The nanobody in this run covers a patch of beta strands and adjoining loops on archaeal elongation factor 1-beta, a surface of hydrophobic side chains bordered by charged ones. Every structure and binding outcome here is computed, not measured.

Target sequence: MNGMGRLITRVKIMPADIDVNLDALVEKVKGKMPDGVQVKRYSKEPIAFGINALLLDMVMDEDTADTDSLEEGLRSIDGVGEVEIVSMSRESARL

Starting nanobody: QVQLQESGGGLVQAGDSLRLSCTTSGSLSGFPFVGWFRQAPGEEREFGASIFGPSLKYYADSVKGRFTISRDNAKNTVYLQMNSLKAEDTAVYYCAALLSSSSEEIEELFYWGQGTQVTVSS

This is the structural model for those sequences.
Amino acid sequence: MNGMGRLITRVKIMPADIDVNLDALVEKVKGKMPDGVQVKRYSKEPIAFGINALLLDMVMDEDTADTDSLEEGLRSIDGVGEVEIVSMSRESARL
Amino acid sequence: QVQLQESGGGLVQAGDSLRLSCTTSGSLSGFPFVGWFRQAPGEEREFGASIFGPSLKYYADSVKGRFTISRDNAKNTVYLQMNSLKAEDTAVYYCAALLSSSSEEIEELFYWGQGTQVTVSS
């Protein structure tokens, strides 16, 4: 067993416009993630006014994780307005 | 407590412009999401425009291209520049700010101003 686990990085994405389809945006994100990074789950977080943020839990290897590159990559996707890293936690510590 | 105060409303003619201001008693930089809503008589309050952080702006379709939202954190003020006003823009305009809590807190706090009346005559 290696001494490194996996990280779960929770990311909040604000859409670029009200009319951005968040389910479609998730598919774009999945298609553009580098090897070793995957979307574990997502949800839509109501902010107000009918605007939802996209909340992603992303799994990546701790030894190759690069949150600056992840953030830049996410911001480059059409339909993404802003990106915020909400939290990071180590997946393997409990088991 | 943080209070929001709208100003700049009034009576104008169709085609005119107005600039609304929303000033906070506390630091505006603590409110990543600030917006303008409006409520015409007998209608529900509807979204007009909002700004997230320094530059991400959202507009309702009914005002897109005519209204511009901006913020000046040094003055603790958010502006709504309203151009090419129409009779259907007649409403009470409310400023609202959302304080997003930490990752441990899910409750979101909206602070609302008292509103400023905008009346557009044809």
């Amino acid at each position: 067993m290696n001494g490194m686990g996996r990280l779960i990085t929770r990311v909040k994405i604000m859409p670029a416009d009200i009319d951005v389809n968040l389910d479609a945006l998730v598919e774009k994100v999945k298609g553009k993630m580098p090897d070793g990074v995957q979307v574990k789950r997502y949800s839509k977080e109501p902010i107000a006014f009918g605007i939802n943020a996209l909340l992603l839990d992303m799994v990546m290897d701790e030894d190759t994780a690069d949150t600056d590159s992840l953030e830049e990559g996410l911001r480059s996707i059409d339909g993404v307005g802003e990106v915020e890293i909400v939290s990071m936690s180590r997946e393997s510590a409990r088991l | 407590q943080v209070q929001l105060q709208e100003s700049g409303g009034g009576l104008v003619q169709a085609g005119d412009s107005l600039r609304l201001s929303c000033t906070t008693s506390g630091s505006l930089s603590g409110f990543p999401f600030v917006g303008w809503f409006r409520q015409a008589p007998g209608e529900e309050r509807e979204f007009g425009a909002s700004i997230f952080g320094p530059s991400l702006k959202y507009y309702a379709d009914s005002v897109k291209g005519r209204f511009t939202i901006s913020r000046d954190n040094a003055k603790n003020t958010v502006y709504l520049q309203m151009n090419s006003l129409k009779a259907e823009d007649t409403a009470v305009y409310y400023c609202a700010a959302l304080l997003s809590s930490s990752s441990e807190e899910i409750e979101e706090l909206f602070y609302w101003g008292q509103g400023t009346q905008v009346t557009v005559s044809s």

Numbering is sequential along each chain, not an antibody scheme. All changes are to the binder, and each variant is made from the running best and compared with it.

## Variant 1

Does S50N/L98Y make the nanobody a weaker binder?

Prediction: Yes, weaker. S50 in CDR2 grazes the target's F49 and I51, and L98 in CDR3 grazes its I47. Both replacements add bulk and may crowd these residues, but the variant has no reliable pose in which to check.

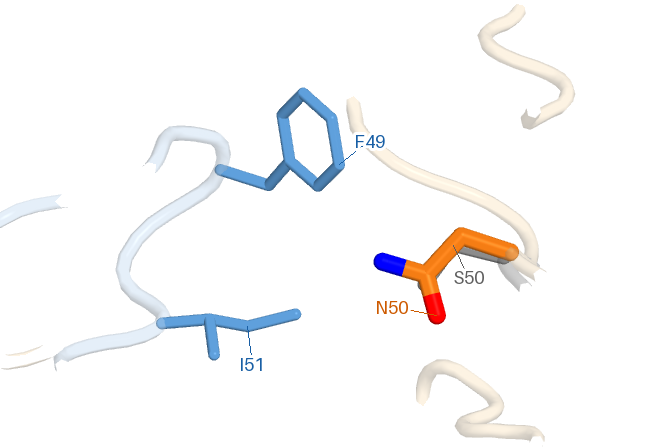
S50N overlaid on the earlier pose near target F49 and I51, with the old side chain gray, the new one orange and target residues blue. The close-ups each come from a single predicted structure, whose polar contacts are dashed; a bond that most other predictions lack is treated as absent in the text.

## Variant 2

Briefly: Y59S/L98Q/S103R and binding?

Prediction: Essentially no effect, so the starting design stays. Positions 59 and 98 still only brush target I18 and I47, and 103 makes no lasting contact as either residue. The binder's framework F47 loses touch with target F49, at no evident net cost.

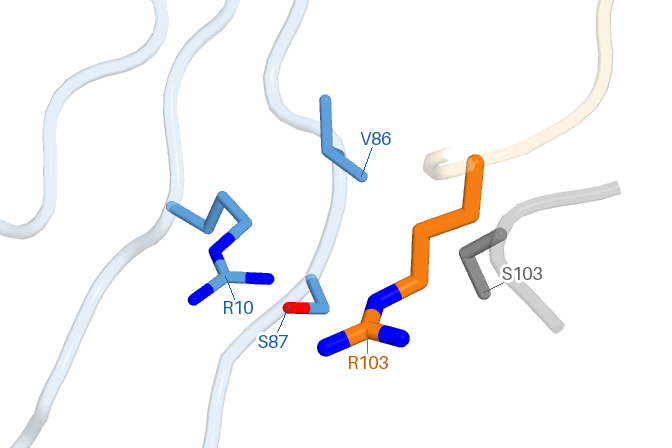
S103R with target R10, V86 and S87.

## Variant 3

Is F52I/L56Y/E108R expected to increase affinity?

Prediction: No, a decrease is expected. In CDR2, F52 rests on target M14, while L56 nestles against M14, A16, G81 and E82. E108 in CDR3 only skims target P46 and I47. No dependable pose emerges, perhaps because both of those CDR2 contacts are reshaped at once.

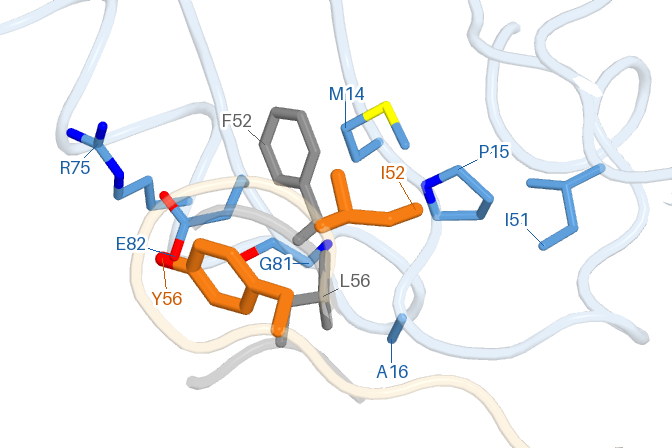
L56Y and F52I overlaid on the earlier pose, around target M14, A16, G81 and E82.

## Variant 4

Which direction does binding move with F52A/Y59T/S100R?

Prediction: Downward, and the pose becomes uncertain. Y59 hardly reaches target I18, and S100 has no regular partner. The likeliest cause is therefore F52A, which removes the ring lying on target M14.

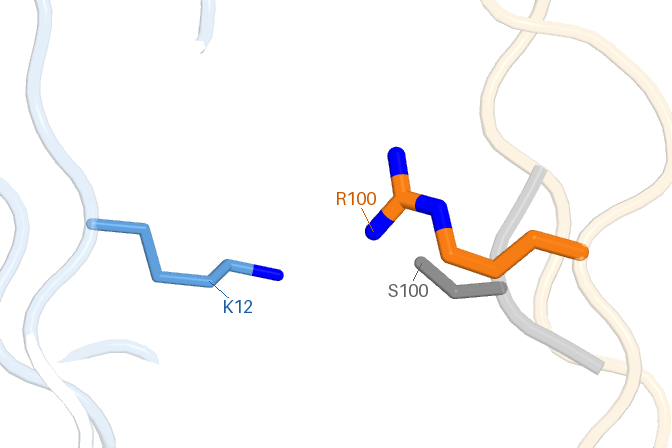
S100R overlaid on the earlier pose near target K12.

## Variant 5

Can F33L/L56G be regarded as beneficial for engaging the target?

Prediction: No, it is detrimental. F33 in CDR1 leans on target I47 and F49, and glycine leaves nothing to fill L56's niche beside target M14. The model cannot settle on a pose, so the effects cannot be separated.

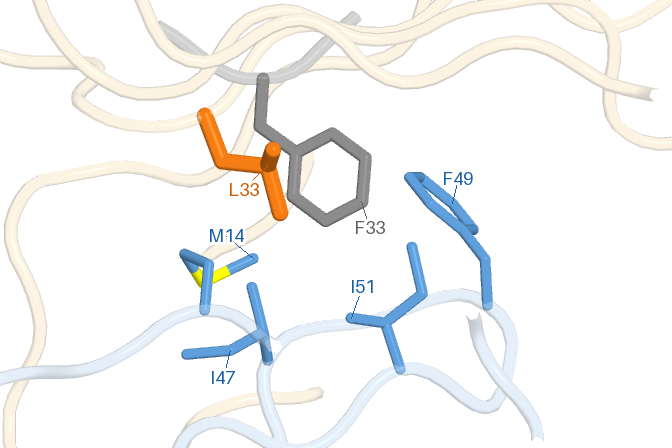
F33L with target M14, I47, F49 and I51.

## Variant 6

Does F33L/Y58F/E108M compromise binding?

Prediction: Yes, binding is compromised, and no trustworthy pose remains. Y58 in CDR2 lies against target M14, P15, D17, I18 and I51 and hydrogen-bonds to the P15 backbone. Phenylalanine keeps the ring but lacks the hydroxyl, a plausible loss, though F33L also features in the previous setback.

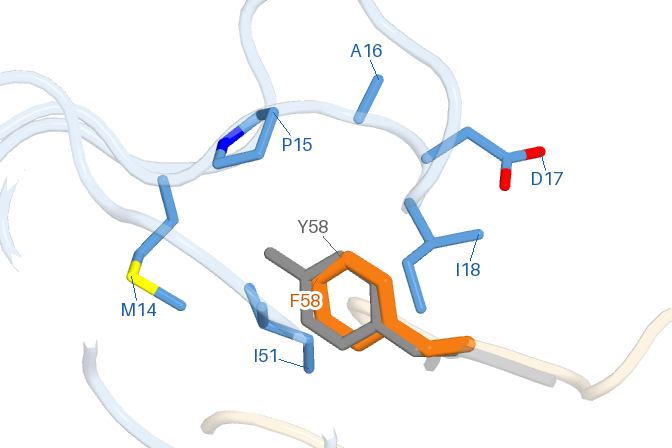
Y58F with target M14, P15, D17, I18 and I51.

## Variant 7

Does S50R/L56A/Y58D weaken the nanobody's hold?

Prediction: Yes, the hold is weaker. Arginine brings a long, charged chain beside hydrophobic target F49 and I51, alanine shortens L56, and aspartate replaces Y58's ring with a negative charge near target D17. With the pose unresolved, any of these could be responsible.

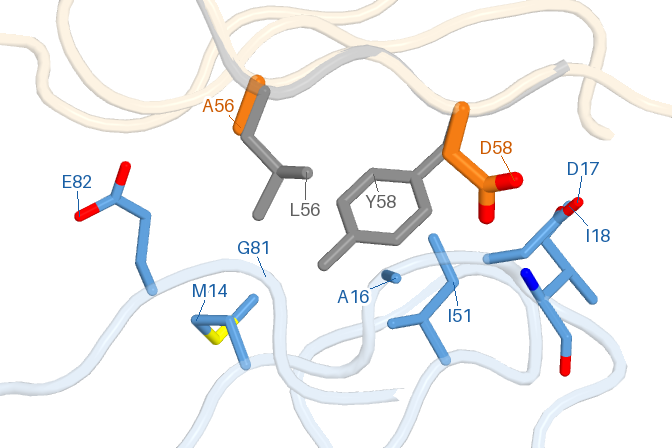
Y58D and L56A overlaid on the earlier pose, around target M14, D17, I18 and E82.

## Variant 8

In short: L56Y/L98F/F110W and binding?

Prediction: It impairs binding. All three side chains grow, including that of F110 in CDR3, which sits against target A48 and F49. Crowding could explain why no convincing pose is found.

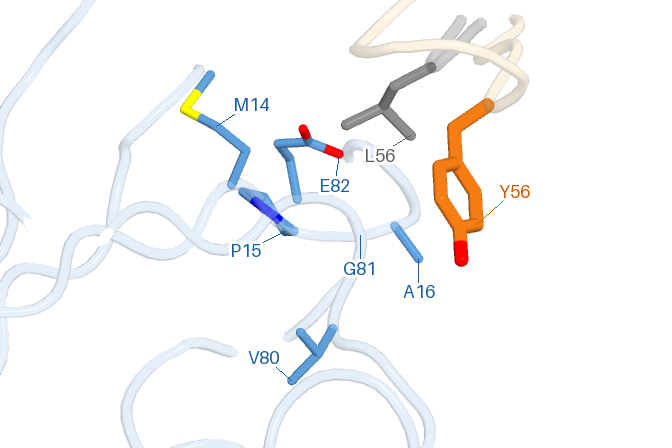
L56Y with target M14, A16, G81 and E82.

## Variant 9

Is P32L/F52Y/F110T expected to raise affinity?

Prediction: Yes, an increase is expected, and this becomes the running best. Y52 keeps a ring on target M14 and adds a hydrogen bond to K12. L32 in CDR1 just reaches target I47, where proline had no consistent contact. T110 gives up the hold on target A48 and F49, so a ring there appears dispensable. The new hydrogen bond may help, but the gain belongs to the set.

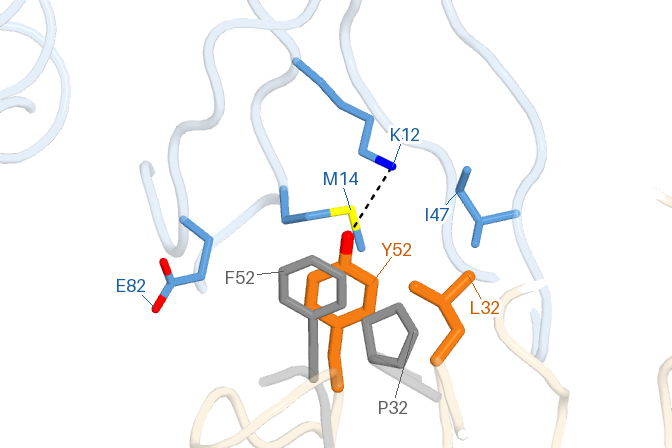
F52Y and P32L with target K12, M14, I47 and E82.

## Variant 10

Which way does binding move with P54T/L98V/E108R?

Prediction: Upward, and all three changes carry forward. In the running best, L98 contacts target A48 and E108 has no stable partner. Now the compact V98 meets both A48 and F49, and R108 forms a salt bridge with target E45, which glutamate would repel. Position 54 stays out of contact. E108R also appears in variant 3, so its value may depend on its companions.

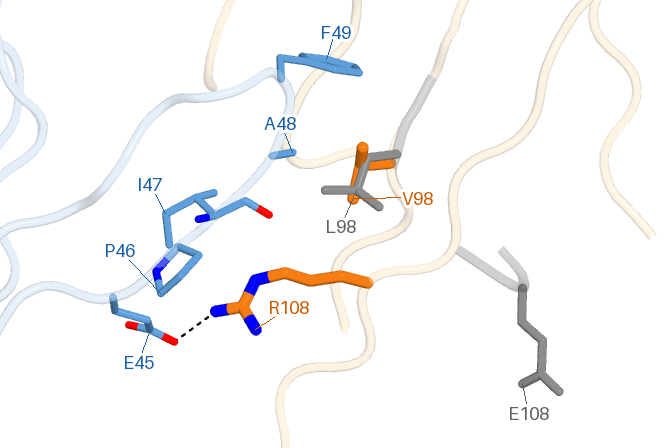
L98V and E108R with target E45, P46, I47, A48 and F49.

## Variant 11

Can F33V/I106S be considered beneficial for binding?

Prediction: Yes, it is beneficial, and it becomes the running best. F33 has by now spread across target M14, I47, A48, F49 and I51, whereas V33 touches only F49. Position 106 in CDR3 has no persistent contact before or after.

Lost contacts do not explain a gain. Valine may leave its neighbours room to settle, since binder Y52 and R108 now lie against target I47. Leucine at 33 brought no such gain, but came with different changes.

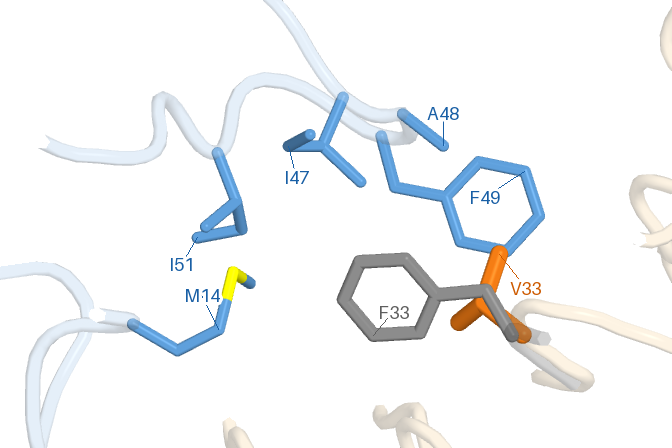
F33V with target M14, I47, A48, F49 and I51.

## Variant 12

Is binding compromised by G35E/Y58R/R108L?

Prediction: Yes, severely, with no credible pose. Glutamate puts a charge where G35 in CDR1 skirts target F49, and arginine removes the Y58 ring beside target P15. Leucine cannot keep R108's salt bridge to target E45. Each is a plausible cost.

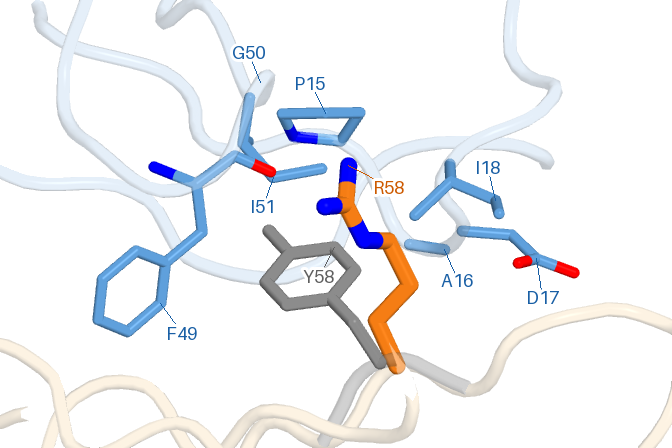
Y58R overlaid on the earlier pose, near target P15, D17, I18 and I51.

## Variant 13

Does G35D/Y52F/V98F make the nanobody a weaker binder?

Prediction: Yes, far weaker. Y52, now against target M14, I47 and E82, loses its hydroxyl, while a charge and a large ring arrive beside target F49. The pose is in doubt, but F52 served in the starting design, so the changes near F49 look more suspect.

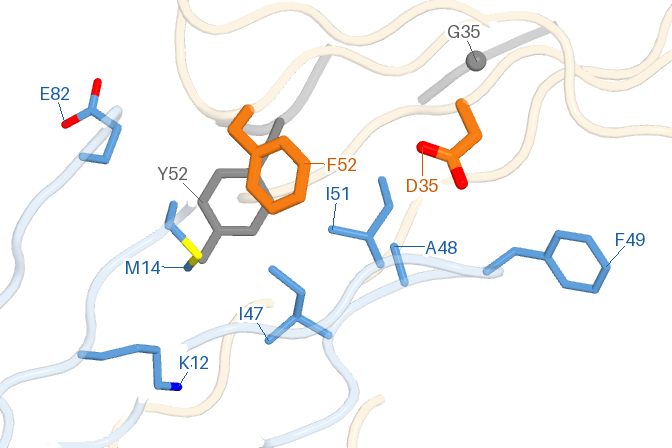
Y52F and G35D with target K12, M14, I47, F49 and E82.

## Variant 14

Briefly: G35A/A96N/E104Q and binding?

Prediction: It impairs binding greatly. A35 presses more closely on target F49 than glycine did, and N96 in CDR3 keeps alanine's contact with that ring. Position 104 trades a faint touch on target R10 for one on E45. Elsewhere, binder Y52, V98 and R108 lose contact with target E82, A48 and I47, respectively. Extra bulk around F49 may be nudging the binder out of place.

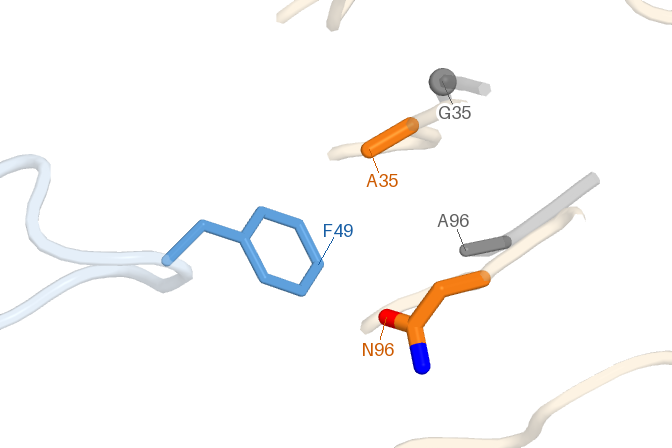
A96N and G35A with target F49.

## Variant 15

Is L56Y/V98N/R108K expected to increase affinity?

Prediction: No, a large decrease is expected, and the pose cannot be pinned down. Tyrosine enlarges position 56, and asparagine puts a polar group against target A48 and F49. Lysine keeps the charge but may not reproduce arginine's hydrogen bond to the target P46 backbone.

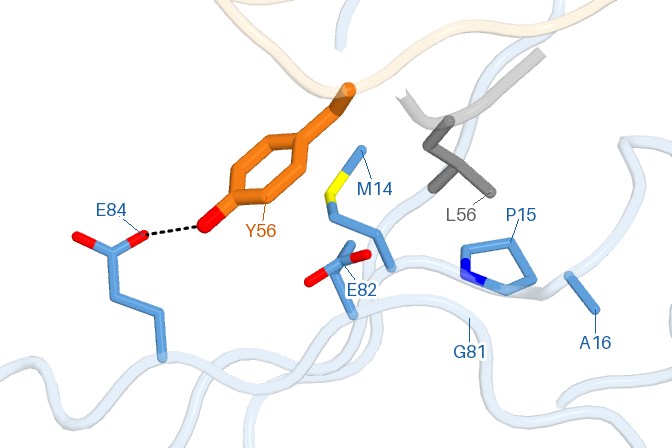
L56Y with target M14, G81, E82 and E84.

## Variant 16

Which direction does binding move with L32W/G35E/Y58M?

Prediction: Sharply downward. Tryptophan is much bulkier than the leucine resting on target I47, glutamate again adds charge near target F49, and methionine cannot make Y58's side-chain hydrogen bond. Without a reliable pose, these explanations remain guesses.

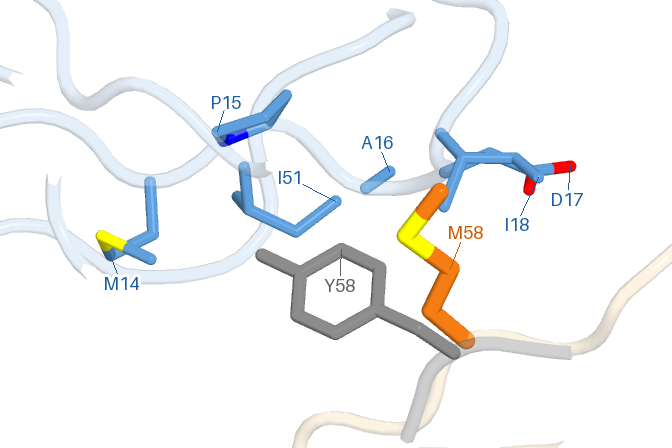
Y58M overlaid on the earlier pose, near target P15, D17, I18 and I51.

## Variant 17

Can S55N/L56H be regarded as beneficial for engagement?

Prediction: No, it is strongly detrimental. N55 loses serine's light touch on target E82. H56 stays against target G81 and E82 and gains a hydrogen bond to the P15 backbone, but leaves M14. Binder Y52 also parts from target E82, and R108 from I47, though it escapes the like-charged K12. Binder F47 picks up target I18. The new contacts apparently cannot make up for the lost packing.

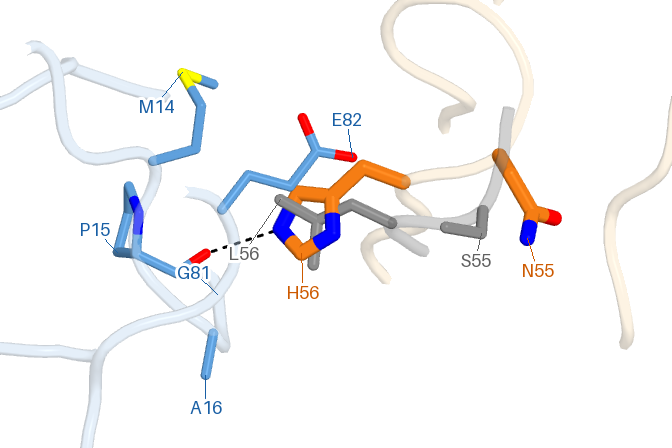
L56H and S55N with target M14, P15, G81 and E82.

## What this target wants

The overall best is variant 11, carrying P32L/F33V/F52Y/P54T/L98V/I106S/E108R/F110T. It has a confidently modelled interface and is predicted to bind far better than the start.

Final sequence: QVQLQESGGGLVQAGDSLRLSCTTSGSLSGFLVVGWFRQAPGEEREFGASIYGTSLKYYADSVKGRFTISRDNAKNTVYLQMNSLKAEDTAVYYCAAVLSSSSEESERLTYWGQGTQVTVSS

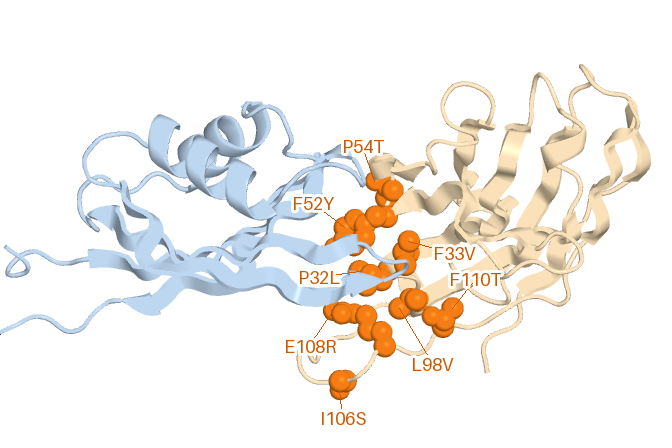
The final complex, with the target pale blue, the binder pale orange and side chains that differ from the start as orange spheres.

No change was tried alone, so these preferences are inferences. Around target F49, the predictions favor a cradle of mostly small side chains: binder V33, G35, S50, A96, V98 and T110, backed by framework F37 and F47. Binder L32 adds a hydrophobic contact with neighbouring target I47.

Along the target's M14 to I18 stretch, they favor an aromatic ring at binder position 52, preferably tyrosine, with leucine at 56 and tyrosine at 58, where it hydrogen-bonds to the P15 backbone. At the edges, positive binder residues pair with target acids: K64 with D17, and R108 with E45 despite the nearby K12.

The predictions argue against bulk or charge at binder positions 35 and 50, aromatic rings at 98, and replacing L56 or Y58, since every variant that does any of these fares worse.